# Designing a minibinder against a GIY-YIG domain

The target was a bacterial GIY-YIG domain-containing protein, possibly a single domain of it. Its largely helical site combined lysines and arginines with exposed aromatic and aliphatic side chains.

Target sequence: MNYVYILKCVDGTLYTGWTNNLEKRLKAHSSGKGAKYTRCRLPVELVYYEVYEDKISAMKREYEIKKLKRNEKLELIKK

Starting 72-residue binder: GQDEDEEEDEADDIIDDFIEEIQDNPNPEVIRRIFRRGRRAARRFKNKRVRRFFIIRVIIIAIAALKKIEKN

Structure prediction before any mutation:
Amino acid sequence: MNYVYILKCVDGTLYTGWTNNLEKRLKAHSSGKGAKYTRCRLPVELVYYEVYEDKISAMKREYEIKKLKRNEKLELIKK
Amino acid sequence: GQDEDEEEDEADDIIDDFIEEIQDNPNPEVIRRIFRRGRRAARRFKNKRVRRFFIIRVIIIAIAALKKIEKN
Repeated sequence: MNYVYILKCVDGTLYTGWTNNLEKRLKAHSSGKGAKYTRCRLPVELVYYEVYEDKISAMKREYEIKKLKRNEKLELIKK
Repeated sequence: GQDEDEEEDEADDIIDDFIEEIQDNPNPEVIRRIFRRGRRAARRFKNKRVRRFFIIRVIIIAIAALKKIEKN
């Protein structure tokens, strides 16, 4: 399974990522080993995710979400 | 293992940087440089899955960004 997810960082900013193992990747972020963006903004919280069988669809969605403005990301999270 | 986790981190960092660069200066020259930099960066990944997934993500970004420019 492929996951596209949003983390809420300590400064209130939102980080979008892609992974094929959500639990493992979340542990990496929270332990200070994830991407540079989140390592500098710990703690982080999973606030949204989507699941895809197809990795291309998931990677396209990752880019779509990363381009969204903050208010648009917040609308996804509310749903 | 540990090496694979570190390469996943590096791949995400590079993708984040590329997207920011496009957002700052959305023009074909920037996109071409990002594609070249992406291909060069991919050669450094030892893990085949990380490399393959990274290349796909770079291609998706480049195509989507070029389509937006051509439409405008």

Binder helix 1 presented acidic residues to target K24, R25 and K66, while helix 3 lay against target W18, M59 and Y63. Each trial changed the template, meaning the best binder so far. All structures and outcomes here are a model's predictions, unverified by experiment.

## The acidic stretch and the hydrophobic patch

Trial 1 combined D13E and F53Y. Binder D13 had touched target A35 and hydrogen-bonded to the K36 backbone, while F53 lay against target W18, K55 and M59. The pair was predicted to make a far poorer binder than the template. E13 traded the hydrogen bond and A35 contact for a salt bridge to target R39, and Y53 kept its partners. The trade may have been costly, or the added hydroxyl poorly accommodated.

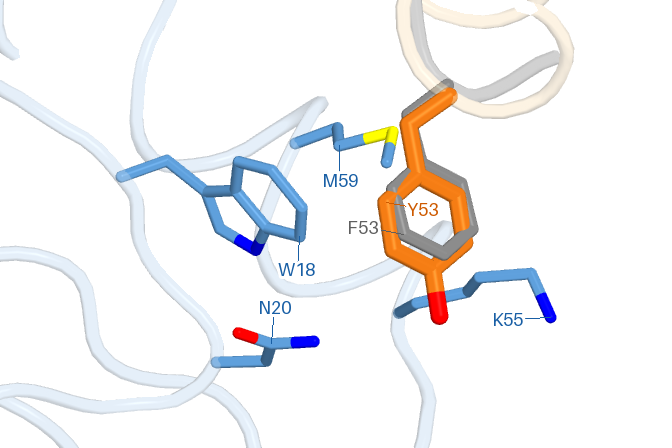
F53Y beside target W18, K55 and M59, with the old side chain gray, the new one orange and target residues blue. In every panel, a dashed line is a polar contact in that particular model; the text goes by what most predictions agree on, which may be fewer bonds.

Trial 2 made D5E and D9A, replacing aspartates that had formed salt bridges with target K24 and R25, respectively. Modelled affinity rose greatly, and this design became the template. E5 settled against target A28 and K33, A9 stayed on target G34, and binder E4 took over the K24 bridge. A small, uncharged side chain may suit the close approach to glycine.

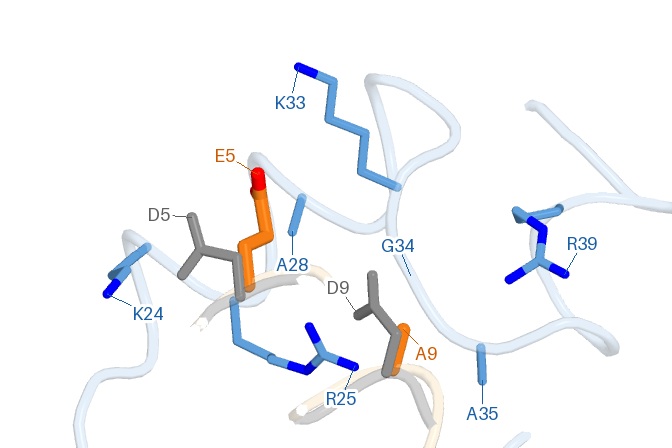
D9A and D5E near target K24, R25, A28, K33 and G34.

Trial 3 paired A9D with I60V. A9 had rested on target G34, and I60 on target I56, M59 and K60. In predicted binding, this was a large step backward. D9 regained its bridge to target R25 and V60 kept its partners, but binder E5 lost target K33. The bridge may not have repaid the cost of stripping water from aspartate.

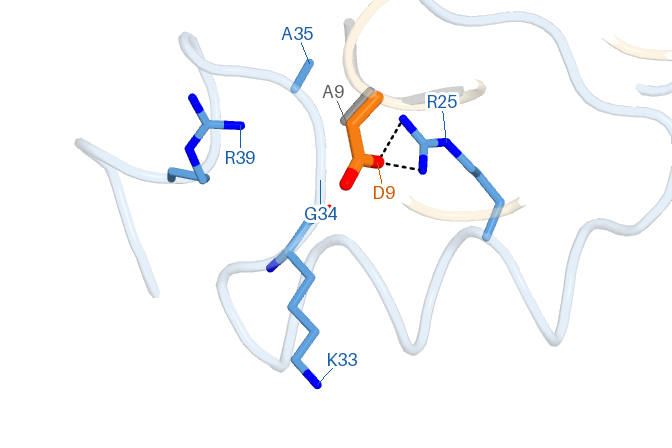
A9D near target R25, K33 and G34.

Trial 4 combined I60V, at that same hydrophobic contact, with E20D, where the glutamate had no steady partner. Binding was predicted to stay about the same, and the template was kept. V60 lost target I56, and D20 remained unengaged. Valine thus seemed tolerable, pointing to A9D as the likelier liability in trial 3.

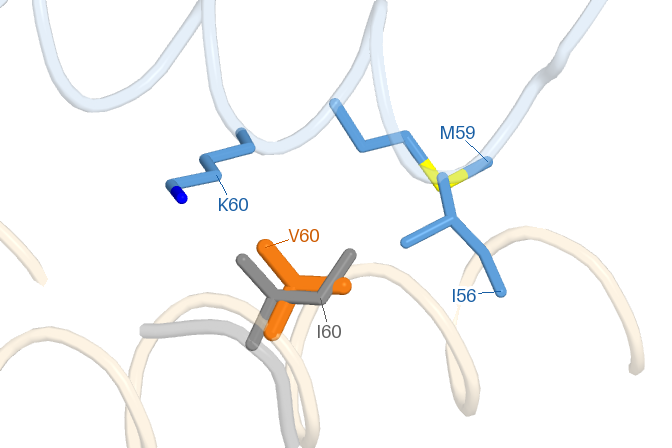
I60V against target I56, M59 and K60.

## The centre of the interface

Trial 5 introduced D12I and F53W. D12 had bridged to target R25, and F53 had touched target W18, K55 and M59. Computed affinity fell sharply. The binder could not be placed reliably, leaving no contacts to interpret, though removing a charge pair while enlarging a ring could have disturbed both helices.

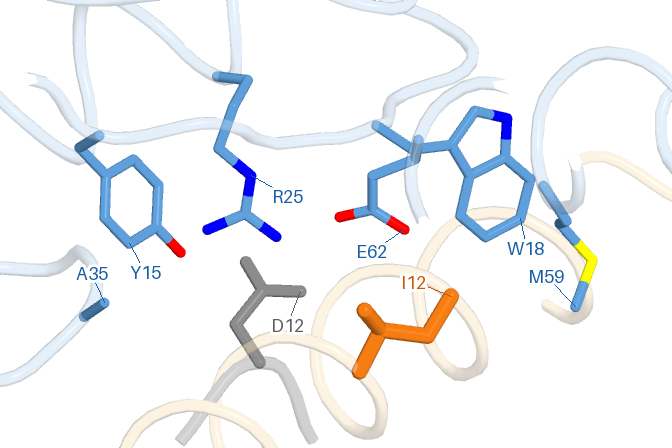
D12I among target Y15, W18, R25 and A35.

Trial 6 made D16S and R57T. D16 had hydrogen-bonded to target Y15 and paired with K66; R57 had lain across target W18 and M59 and paired with E62. Predicted binding suffered a major setback. The resulting arrangement was uncertain, but short, neutral side chains could not supply those salt bridges, a plausible cause.

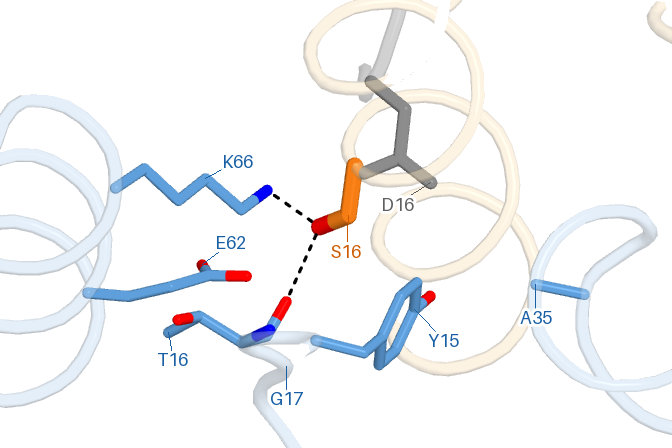
D16S near target Y15, E62 and K66.

Trial 7 tried E8D and I15A, where the old residues only grazed target R25 and E62, respectively. The model predicted a much poorer binder. D8 still grazed R25, A15 had no steady contact, and binder R57 came off target W18. These modest shifts did not readily explain so large a loss.

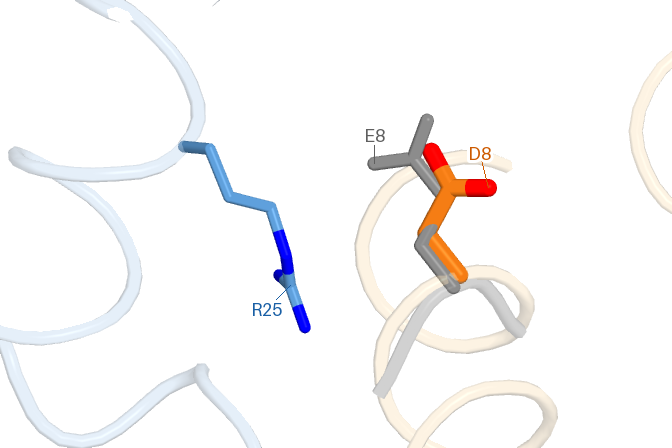
E8D beside target R25.

Trial 8 combined I19Y and R57K. I19 had touched target Y63 and K66, and R57 target W18, M59 and E62. The pair greatly reduced expected affinity. Yet Y19 added hydrogen bonds to the backbone of target K66 and K67, and K57 kept arginine's partners. Although binder I60 lost target I56, the contacts offered no clear explanation.

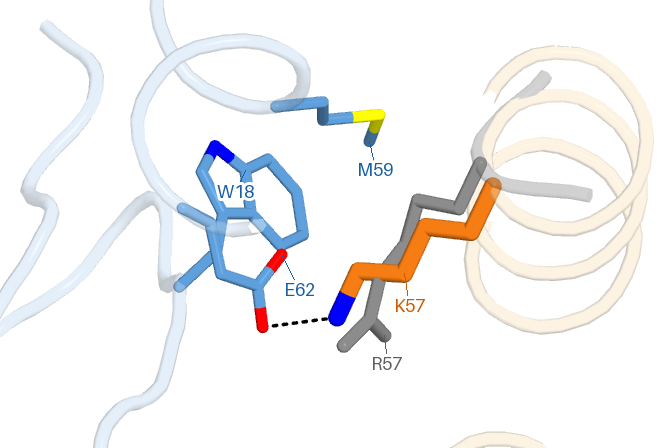
R57K against target W18, M59 and E62.

## The basic loop and its neighbours

Trial 9 made A9K, facing target G34, and F53Y, facing target W18, K55 and M59. Predicted binding fell far behind the template. Y53 kept its contacts, while K9 reached target K33 and sat near R39, and binder E4 lost its bridge to target K24. Repulsion between positive charges may have contributed, though the tyrosine could share the blame.

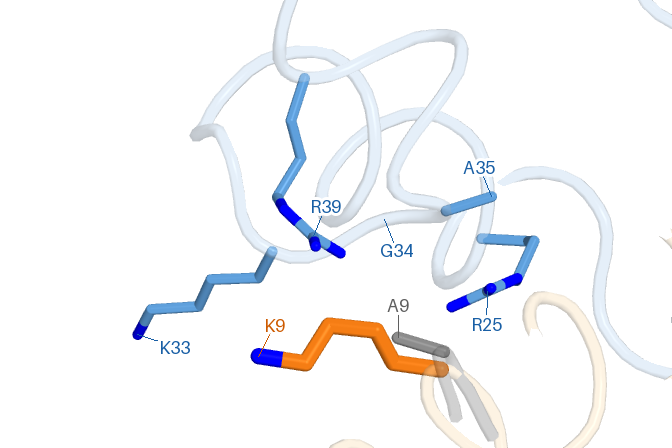
A9K near target K33, G34 and R39.

Trial 10 paired E5K with D13E. E5 had touched target A28 and K33, and D13 target A35 and K36. The variant was expected to bind much more weakly. Both residues kept their contacts, including the backbone hydrogen bond, and E13 added a bridge to target R39. Lysine may have been unwelcome on this basic surface, or glutamate too long at position 13.

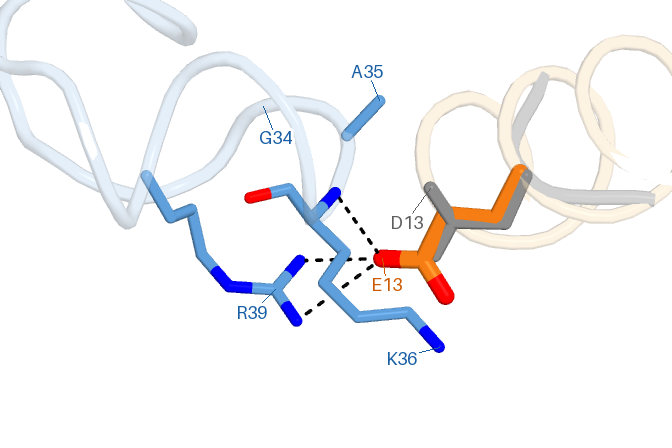
D13E beside target A35, K36 and R39.

Trial 11 introduced E5V and D16W. E5 had lain on target A28 and K33, while D16 engaged target Y15 and K66. Modelled affinity dropped steeply. V5 made only glancing contacts; W16 lay on target Y15 and Y37 without the former hydrogen bond or salt bridge. Binder R57 now sat near target K66, suggesting that the aspartate had offset their like charges.

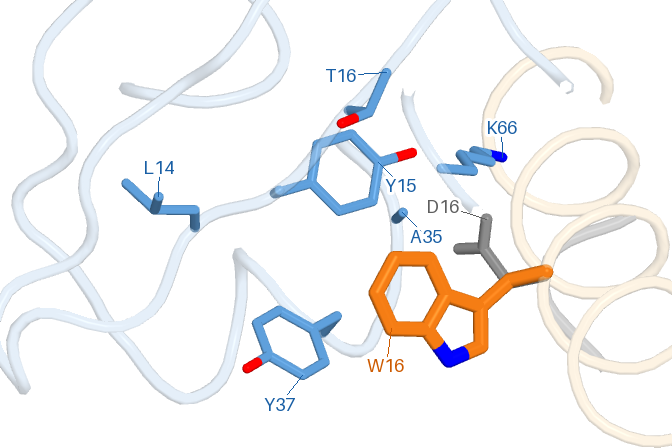
D16W among target Y15, Y37 and K66.

Trial 12 made D13G and A65P. D13 had held target A35 and K36, whereas A65 merely brushed target Y63. For predicted binding, this was a large loss. G13 gave up the backbone hydrogen bond and most of its packing, while P65 still brushed Y63. Glycine and proline both tend to destabilize helices, so either could have contributed.

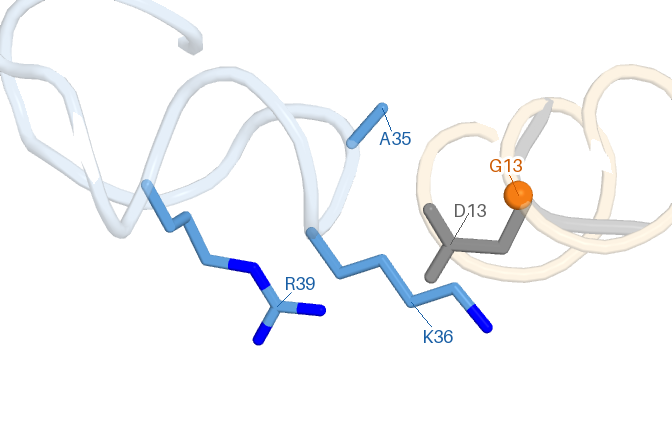
D13G beside target A35, K36 and R39.

## The rim and the aromatic contacts

Trial 13 combined Q23F and F53W. Q23 had skimmed target K66 and K67, and F53 had met target W18, K55 and M59. A poorer binder was predicted. F23 rested on target K67 and W53 additionally reached target N20, so lost contact was not the evident cause; the bulkier rings may have fitted awkwardly.

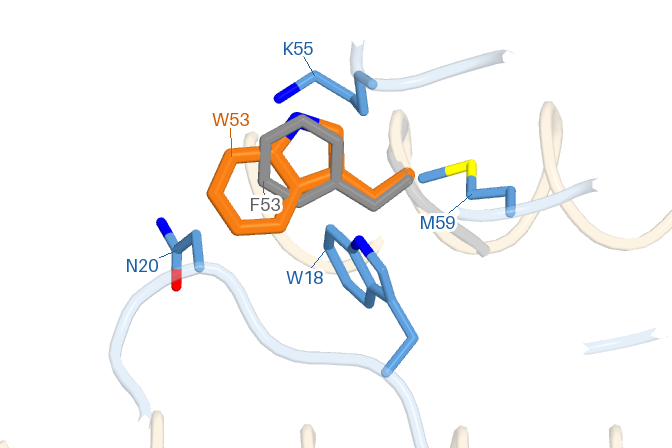
F53W against target W18, N20, K55 and M59.

Trial 14 tried E5Y and E8D. E5 had touched target A28 and K33, while E8 scarcely reached target R25. Computed affinity declined. Y5 shifted to target K24, D8 remained marginal, and binder D13 gained a bridge to target R39. Losing an acid near the target's lysines was one possible reason.

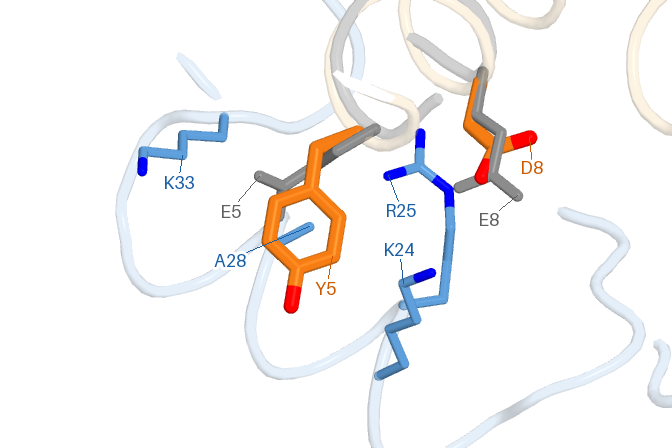
E5Y and E8D near target K24, R25, A28 and K33.

Trial 15 made E4K and F53A. E4 had bridged to target K24, and F53 had covered target W18, K55 and M59. Predicted binding showed no clear gain or loss, so the template stayed. K4 only brushed target N20, and A53 retained just W18. Neither the bridge nor the ring seemed essential, unless the changes offset each other.

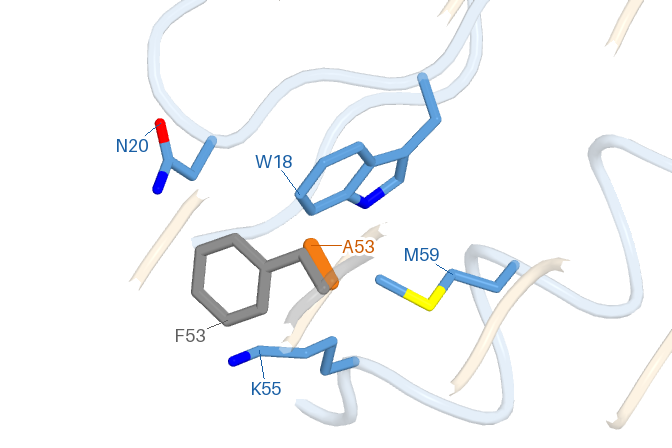
F53A beside target W18, K55 and M59.

Trial 16 paired I19V with A64M. Both old residues had touched target Y63, and I19 also met target K66. The design was predicted to be a better binder and became the template. V19 kept its partners, while M64 extended across target K60, Y63 and E64. Flexible methionine probably covered surface beyond alanine's reach, although neither change was tested alone.

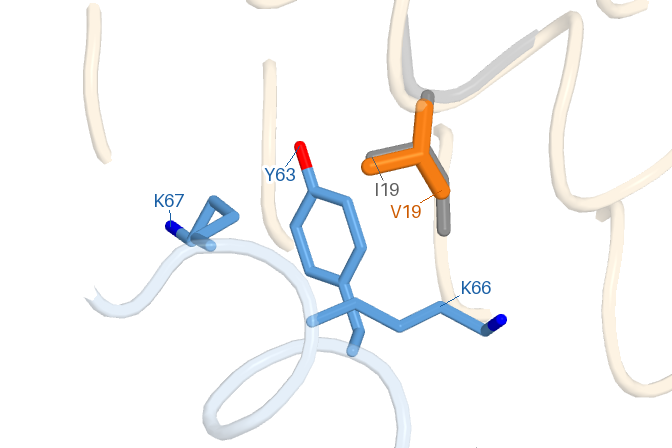
I19V beside target Y63, K66 and K67.

## The whole interface

The best design carried D5E, D9A, I19V and A64M. Its interface was modelled confidently, and it was predicted to bind far better than the starting design.

Final sequence: GQDEEEEEAEADDIIDDFVEEIQDNPNPEVIRRIFRRGRRAARRFKNKRVRRFFIIRVIIIAIMALKKIEKN

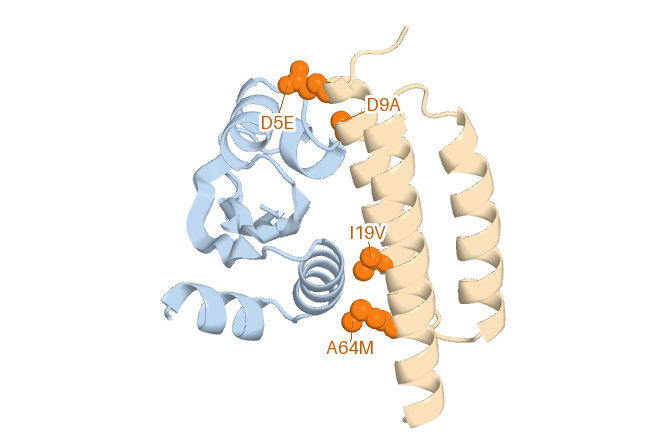
The final complex, with the target pale blue, the binder pale orange and side chains that differ from the start as orange spheres.

Because changes came in pairs, preferences at single positions remain inferences. On binder helix 1, the predictions favored glutamate at 5, alanine at 9 against target G34, and aspartates at 12, 13 and 16 facing target R25, the K36 backbone, and Y15 with K66, respectively. On helix 3, they favored keeping R57 opposite target E62 and aliphatic residues at 56, 60 and 61 over target M59 and Y63, though 56 and 61 were never varied. Valine at 19 together with methionine at 64 suited the surface around target Y63.

The predictions disfavored designs with lysine at binder position 5 or 9, aromatics at 5, 16, 19 or 23, rings larger than phenylalanine at 53, or helix-breaking residues. Overall, they favored an acidic helix beside a well-fitted hydrophobic one, with extra contacts no guarantee of a gain.